Researcher: The binder covers a mostly helical surface of its target, a Burkholderiaceae transcriptional regulatory protein, where a hydrophobic strip runs between a loop and a cluster of charges.

The target sequence is MVEVTERAPSKRRTRGRPTAGETVGPDVILRSARRTFAKRGYDATSVREVARELGVDAALIAHHFGSKETLWLAVVEQIVELAEPMFDALRALRTSSLPHRERVRRAIELCVDHEFDEPDMGMFFSTAATEEGARLDRLQERLVRPYHDAMVPLLDEAMQAGAIRRTDPNVLFFMVASAIGMTVSYSHMMLEYTSLPTRQAEFKRTVLEVALNLLGD

The starting minibinder is SSSEIEILIIDIGYIISKIRQRAREAIGSSSDEAVFAFIFNSSGDDDRDIVRELFRLIRRLLRALRKA

Co-folded model of the target and the binder:
């Protein structure tokens, strides 16, 4: 009996690599495309290459997603969909009765949890952020703005309440989100200096602790 | 307490949403039936961990509600 090979062979998630004979769904295609776009950039990526890596016909990908451009846009939409639980929880925190410091603490916990669940998203984002024109506009509209609008009010209100150190809340947002995302996405580089990334639960706790220290006090 | 119950509801909602996403990837459906199938048939370490966390949060919520 063949087990689903999408189980992570380590503590990191490797979902999206189906075994031979399994049906390849749209989410699996998008995860593979996301990795390819992250590694090669938009211009160097082809639909055929994504199909080859998955072991599927390029016509299947074209049927579901159309052109390279619409495939790329669908990757952005998948990232947004994967982030929606975090965005919903952040919005709920803002209207909660929790102390402002605790709202921010939990918001950082949600961000860290999200990045550890989807560790290659930071790599995709950093490559995609070099785009100009319509693709950058779509990334801003669909991903960055909703994230900013969910997080920044929590930070700003905590600053106004004196619960965290006052600074520009937009700068703090970009620093914290970038630090968590890049640290997780490029943790393989860290292995030359520490074995911590091989211990995922401890690594996640450490990333959270360091991220919380960025809030001050 | 009211604050504790509020936190638990937020956390449970978050975890359920994450499970629904994993069910869609594993089973091909995000329906309630697929979510239940995922919860009771999960076999991967990460999948069992998130299900275990859901039940832990539910147990904490029920305890908090009895005290209220």
């Amino acid at each position: 009996m063949v087990e689903v090979t999408e189980r992570a062979p380590s503590k990191r998630r490797t979902r999206g690599r189906p075994t031979a004979g399994e049906t390849v769904g749209p989410d699996v295609i998008l995860r593979s495309a996301r990795r390819t776009f992250a590694k090669r950039g938009y211009d160097a990526t082809s639909v055929r290459e994504v199909a080859r890596e998955l072991g599927v016909d390029a016509a299947l990908i074209a049927h579901h997603f159309g052109s390279k451009e619409t495939l790329w846009l669908a990757v952005v939409e998948q990232i947004v969909e994967l982030a929606e639980p975090m965005f919903d929880a952040l919005r709920a925190l803002r209207t909660s009765s929790l102390p402002h410091r605790e709202r921010v603490r939990r918001a950082i916990e949600l961000c860290v949890d999200h990045e550890f669940d989807e560790p290659d998203m930071g790599m995709f984002f950093s490559t995609a952020a070099t785009e100009e024109g319509a693709r950058l506009d779509r990334l801003q509209e669909r991903l960055v703005r909703p994230y900013h609008d969910a997080m920044v009010p929590l930070l700003d209100e905590a600053m106004q309440a004196g619960a965290i150190r006052r600074t520009d809340p937009n700068v703090l947002f970009f620093m914290v989100a970038s630090a968590i995302g890049m640290t997780v996405s490029y943790s393989h580089m860290m292995l030359e200096y520490t074995s911590l990334p091989t211990r995922q639960a401890e690594f996640k706790r450490t990333v959270l602790e360091v991220a919380l220290n960025l809030l001050g006090d | 307490s009211s604050s504790e119950i509020e936190i638990l509801i937020i956390d449970i909602g978050y975890i359920i949403s994450k499970i629904r996403q994993r069910a869609r990837e594993a089973i091909g459906s995000s329906s309630d039936e697929a979510v239940f199938a995922f919860i009771f048939n999960s076999s991967g370490d990460d999948d069992r961990d998130i299900v275990r966390e859901l039940f832990r949060l539910i147990r904490r919520l029920l305890r908090a509600l009895r005290k209220a």

How do they meet?

Modeller: Mainly through the binder's first helix, which lays Ile7, Ile10 and Tyr14 along that strip. Every structure and outcome here is computed, with nothing measured in a lab.

Researcher: The best design so far serves as the template. The first trial changes Glu6 to Thr and Ser17 to Tyr. Glu6 hydrogen bonds to Ser97 in the target's loop, and Ser17 rests against target Pro85. Would this strengthen the grip?

Modeller: No, the predicted grip is far weaker. The binder cannot be placed reliably, so its new contacts are unknown. Threonine may be too short to reach the loop, or tyrosine too bulky beside the proline.

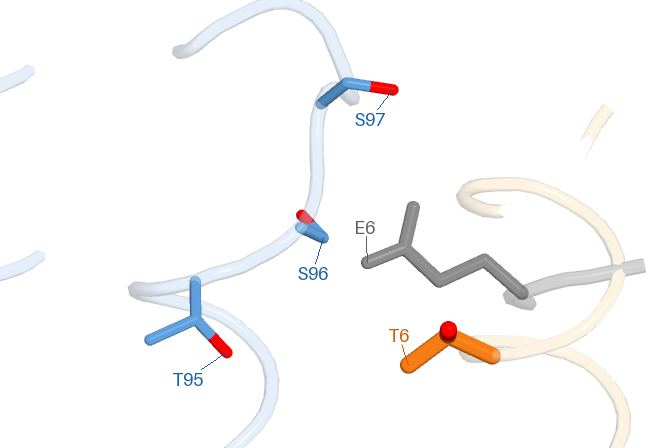
Glu6 to Thr, with the old side chain gray, the new one orange, and target Thr95, Ser96 and Ser97 blue. Here and below, any dashes link polar atoms that lie close in one sampled model; the text counts only contacts that most of the models share.

Researcher: How do Ser3 to Asn and Ser43 to Ala compare with the template? Ser3 grazes target Leu98, while Ser43, in a binder loop, has no lasting contact with the target.

Modeller: The variant is predicted to roughly match it and is set aside. Asn3 sits more fully against Leu98, apparently to little benefit, and Ala43 stays out of the interface.

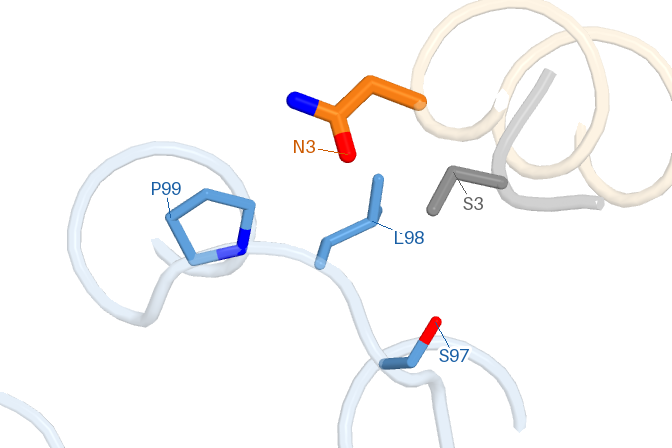
Ser3 to Asn beside target Ser97, Leu98 and Pro99.

Researcher: Next come Ser3 to Thr, beside target Leu98, and Glu25 to Arg. Glu25 forms a salt bridge with target Arg31 but also touches the target's negative Asp27. Does this weaken or strengthen the association?

Modeller: Neither, in the prediction, so the template stays. Thr3 still only grazes Leu98. The binder shifts, with Arg25 against Asp27 but near the positive Arg31, so the reversal may trade one repulsion for another.

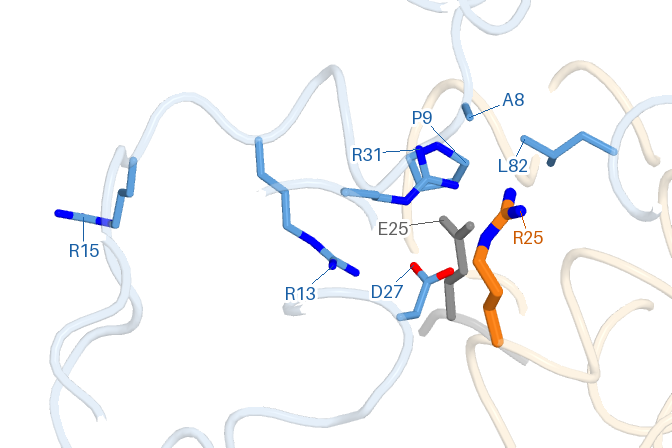
Glu25 to Arg, with target residues including Arg15, Asp27 and Arg31.

Researcher: Would Gly13 to Asn with Gln21 to Phe tighten the grip? Gly13 has no regular partner, while Gln21 hydrogen bonds to the backbone of target Glu81 and touches target Leu82 and Pro85.

Modeller: Yes, predicted binding strengthens, and both substitutions enter the template. The binder repositions, and Phe21 lies against target Gln78 and Leu82. Covering that surface with an aromatic ring may outweigh the lost hydrogen bond. Asn13 finds no partner, but its contribution cannot be separated out.

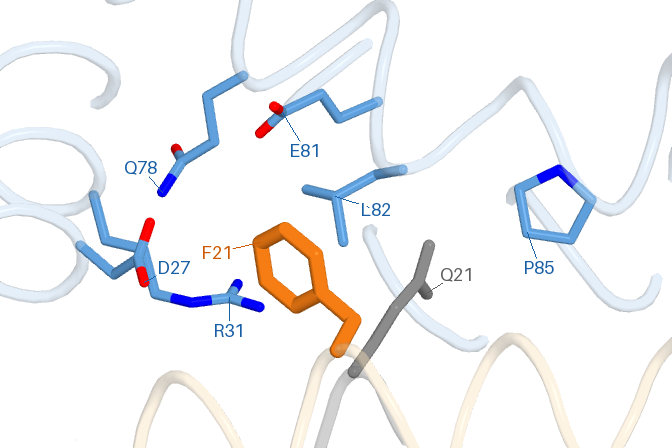
Gln21 to Phe, with target Gln78, Glu81, Leu82 and Pro85.

Researcher: Weigh Glu6 to Asp and Ile7 to Leu against that template, where Glu6 bonds to target Ser97 and Ile7 touches target Leu98.

Modeller: The pair is predicted to outperform it, and both are kept. Asp6 retains the hydrogen bonds to Ser97, Leu7 reaches target Arg106 as well as Leu98, and binder Ser2 and Ser3 now bond to Ser97 too. The shorter acid and differently branched hydrophobe may together let the helix tip settle against the loop.

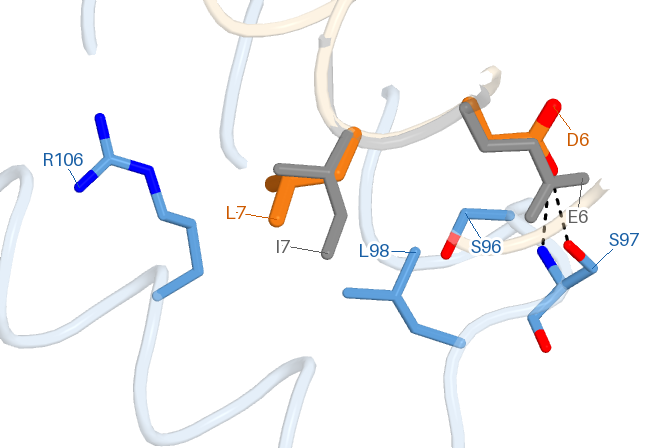
Glu6 to Asp and Ile7 to Leu, with target Ser96, Ser97, Leu98 and Arg106.

Researcher: Does Ser17 to Gly, removing the side chain that rests on target Pro85, weaken or strengthen the association?

Modeller: It strengthens the modelled association and joins the template. Gly17 only brushes Pro85, and the binder moves. Glycine usually destabilizes a helix, but here the extra room may let neighbouring residues seat better. That would fit the earlier loss with Tyr17, although position 6 also changed in that trial.

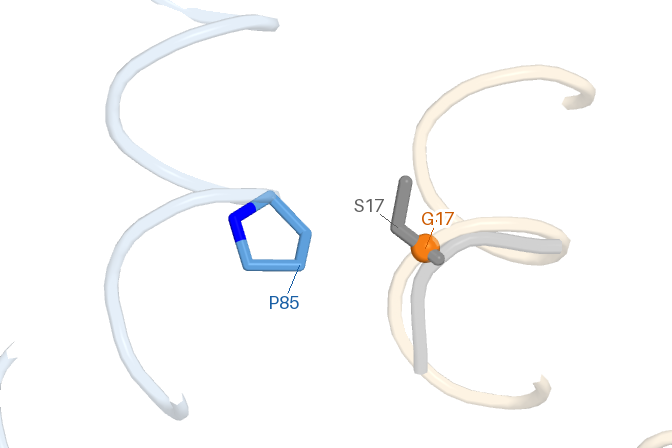
Ser17 to Gly beside target Pro85.

Researcher: Ser3 now hydrogen bonds to target Ser97 and leans on Leu98, while binder Ile15 makes no consistent target contact. Would Ser3 to Gln with Ile15 to Thr improve the grip?

Modeller: No, predicted binding stays roughly where it is, and neither is kept. Gln3 spreads across target Ser97, Leu98 and Pro99. Its backbone still bonds to Ser97, but the serine's side-chain bond is gone, perhaps an even exchange. Thr15 remains outside the interface.

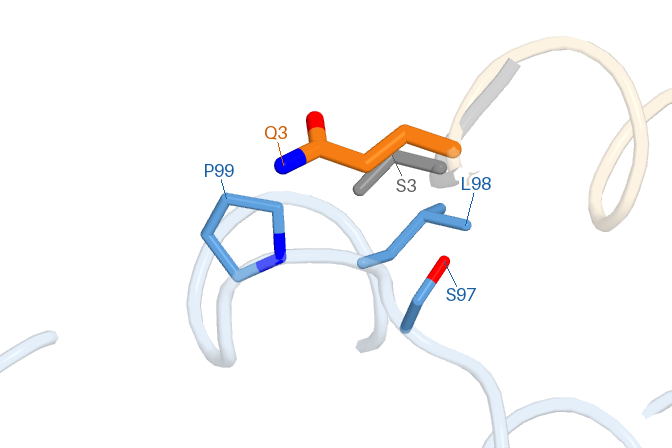
Ser3 to Gln, with target Ser97, Leu98 and Pro99.

Researcher: How do Ser3 to Ala and Glu25 to Lys fare? They remove the hydroxyl bonded to target Ser97 and the acid paired with target Arg31.

Modeller: They are expected to underperform the template. Ala3 keeps its backbone bond and its contact with target Leu98. Lys25 pairs with target Glu118 but sits near Arg31, and binder Arg24 loses its bridge to target Asp27. Since Arg25 is tolerated in the earlier trial, positive charge alone is a poor explanation; the lost bridge or missing hydroxyl may matter.

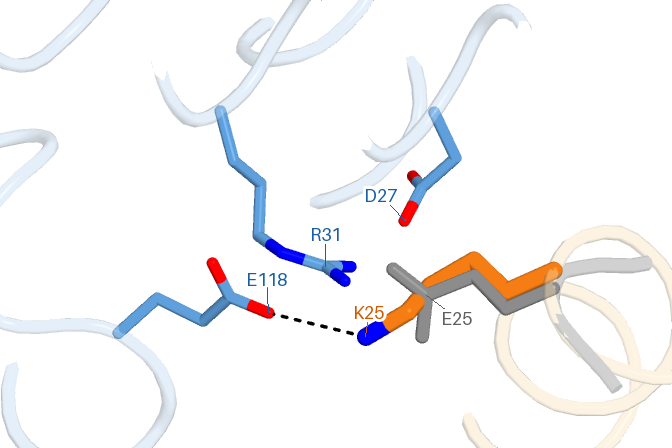
Glu25 to Lys, with target Asp27, Arg31 and Glu118.

Researcher: Does Ser3 to Gln alone, replacing the serine against target Ser97 and Leu98, weaken or strengthen the association?

Modeller: Neither, as modelled, so serine stays. Gln3 again exchanges a side-chain hydrogen bond for broader contact with the loop. This suggests that Thr15 hides no benefit in the paired trial.

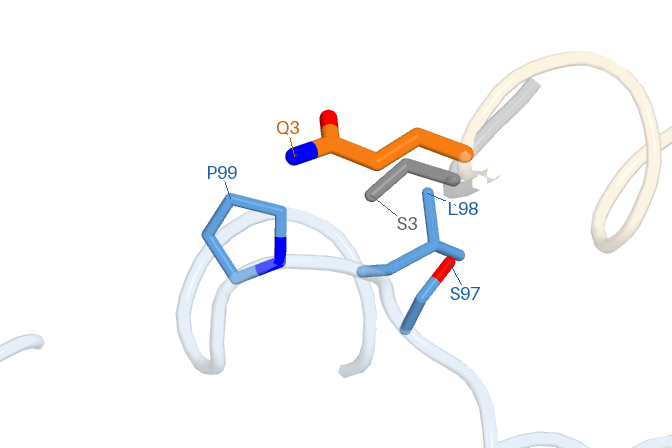
Ser3 to Gln beside target Ser97, Leu98 and Pro99.

Researcher: Arg24 forms salt bridges with target Asp27 and Glu81. Would Arg24 to Glu strengthen the grip?

Modeller: No, it weakens the predicted grip. Both bridges disappear, Glu24 scarcely reaches Asp27, and binder Phe21 leaves target Gln78 as the helix moves. An acid facing these acids is probably repelled, so this position appears to need a positive charge.

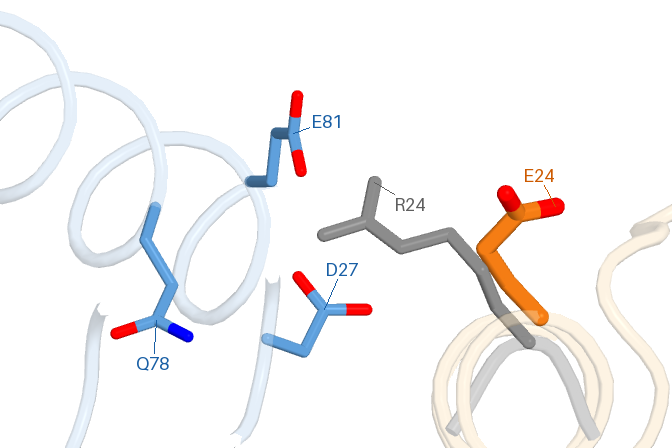
Arg24 to Glu, with target Asp27, Gln78 and Glu81.

Researcher: Compare Ser2 to Gln plus Ser3 to Gln with the template, where both serines hydrogen bond to target Ser97.

Modeller: The prediction puts them about level, and the template is unchanged. Gln2 loses its bonds and merely skims Ser97, while Gln3 keeps its backbone bond and lies along the loop. The bonds from position 2 seem dispensable here.

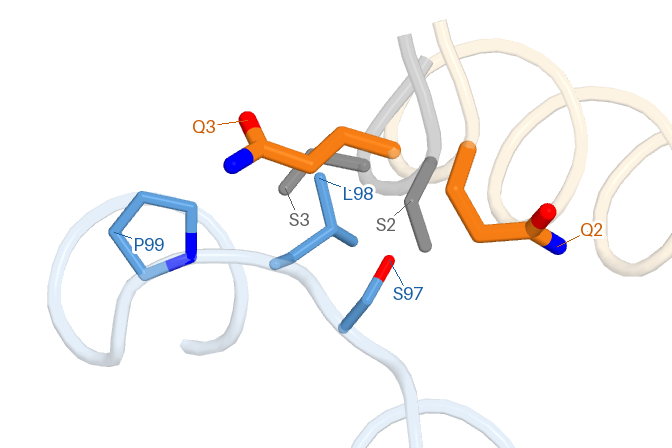
Ser2 to Gln and Ser3 to Gln, with target Ser97, Leu98 and Pro99.

Researcher: Tyr14 nestles among target Pro85, Met86, Ala89 and Leu110 and hydrogen bonds to Asp113. Binder Arg24 bridges target Asp27 and Glu81. Does Tyr14 to Arg with Arg24 to Lys weaken or strengthen the association?

Modeller: It greatly weakens the computed association. Lys24 preserves both bridges, but Arg14 loses Met86 and Asp113 and approaches the target's positive Arg106. Binder Lys18 also loses its bridge to Asp113. A charge in this largely hydrophobic patch is the likelier cause, though neither substitution is tested alone.

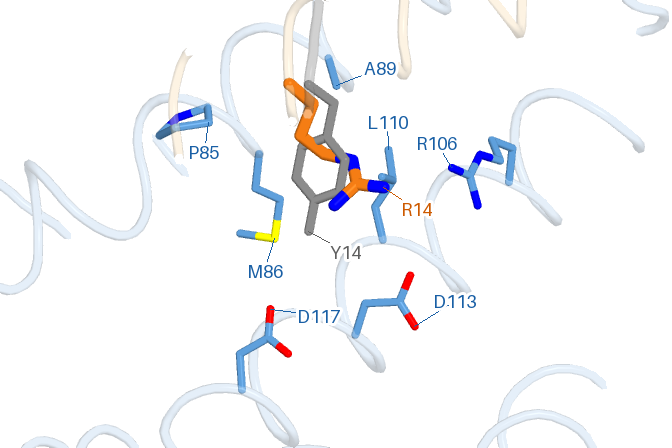
Tyr14 to Arg, with target residues including Met86, Arg106, Leu110 and Asp113.

Researcher: Ala26 sits on the first helix without a stable target contact. Would Ala26 to Val strengthen the grip?

Modeller: No, predicted binding is about the same, so alanine stays. The binder shifts, but Val26 finds no partner either, which probably leaves its extra bulk unused.

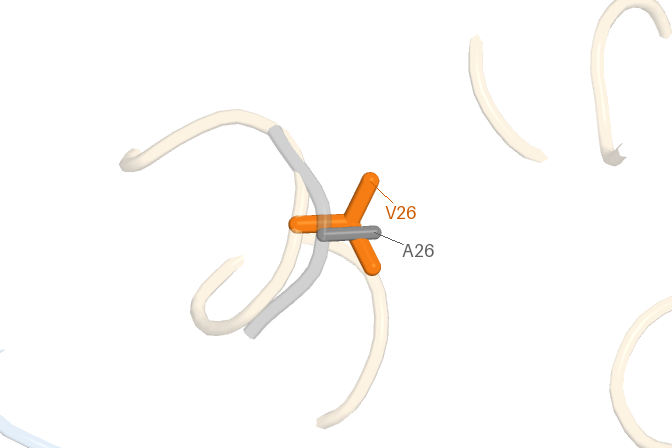
Ala26 to Val, with no target residue near enough to draw.

Researcher: How do Ser3 to Met and Asp6 to Phe compare with the template? Both old residues hydrogen bond to target Ser97, and Asp6 also touches target Ser96.

Modeller: They are predicted to fall far below it. Met3 touches target Leu98 and Phe6 touches Ser96, but binder positions 2, 3 and 6 all lose their bonds to Ser97, and Ile10 leaves target Leu93. Nonpolar side chains probably cannot hold this polar anchor together. Position 3 tolerates several replacements, which points toward Phe6 without isolating it.

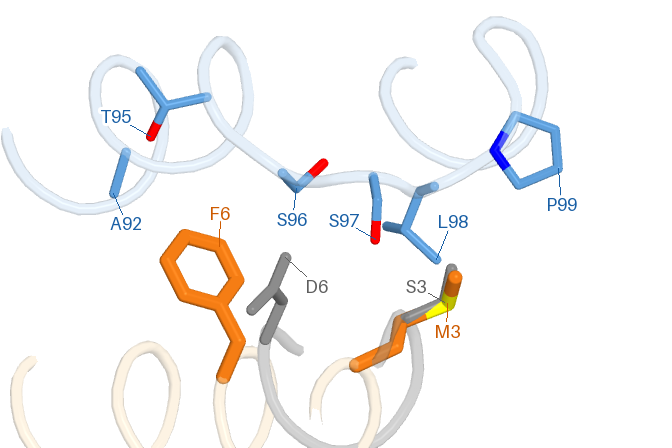
Asp6 to Phe and Ser3 to Met, with target Ser96, Ser97 and Leu98.

Researcher: Does Tyr14 to Phe with Phe21 to His weaken or strengthen the association? Tyr14 bonds to target Asp113 from the hydrophobic patch, and Phe21 covers target Gln78 and Leu82.

Modeller: It weakens it in the prediction. Phe14 keeps most of the packing but loses the hydrogen bond and its contact with target Ala89. His21 bonds to the backbone of target Glu81 and touches Leu82 and Pro85, much like the original glutamine. The missing hydroxyl, the more polar ring at 21, or both could be responsible.

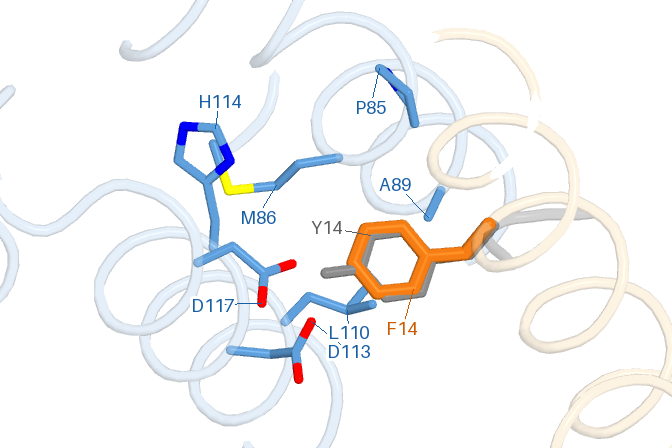
Tyr14 to Phe, with target residues including Met86, Ala89, Leu110 and Asp113.

Researcher: Which design comes out best overall?

Modeller: The one carrying Glu6 to Asp, Ile7 to Leu, Gly13 to Asn, Ser17 to Gly and Gln21 to Phe. It is predicted to bind far better than the start, with a confidently modelled interface.

Its sequence is SSSEIDLLIIDINYIIGKIRFRAREAIGSSSDEAVFAFIFNSSGDDDRDIVRELFRLIRRLLRALRKA

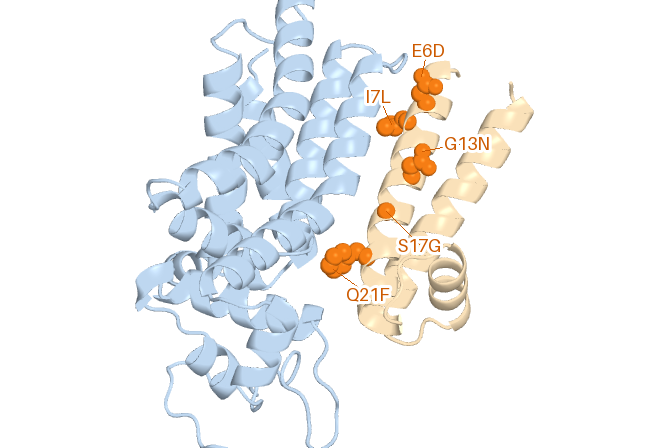
The final complex, with the target pale blue, the binder pale orange and side chains that differ from the start as orange spheres.

Researcher: What does this target want from a binder?

Modeller: The predictions favor a helix with a hydrophobic middle and polar anchors at either end. At its tip, they favor a short hydrogen-bonding residue, Asp6, against target Ser97, with Leu7 on target Leu98 and Arg106. Binder positions 2 and 3 are more forgiving.

In the middle, they favor Tyr14, whose ring covers the hydrophobic patch while its hydroxyl reaches target Asp113, then minimal bulk at 17 and a nonpolar ring at 21. Binder Ile10 supplies further packing, and Asp11 and Lys18 supply salt bridges, though none of these three is varied. At the far end, they favor a positive residue at 24 between target Asp27 and Glu81, while the charge preference at 25 is less clear.

The clearest thing to avoid is an acid at 24. Paired substitutions also argue, less directly, against threonine or phenylalanine at 6, arginine at 14 and a bulky ring at 17.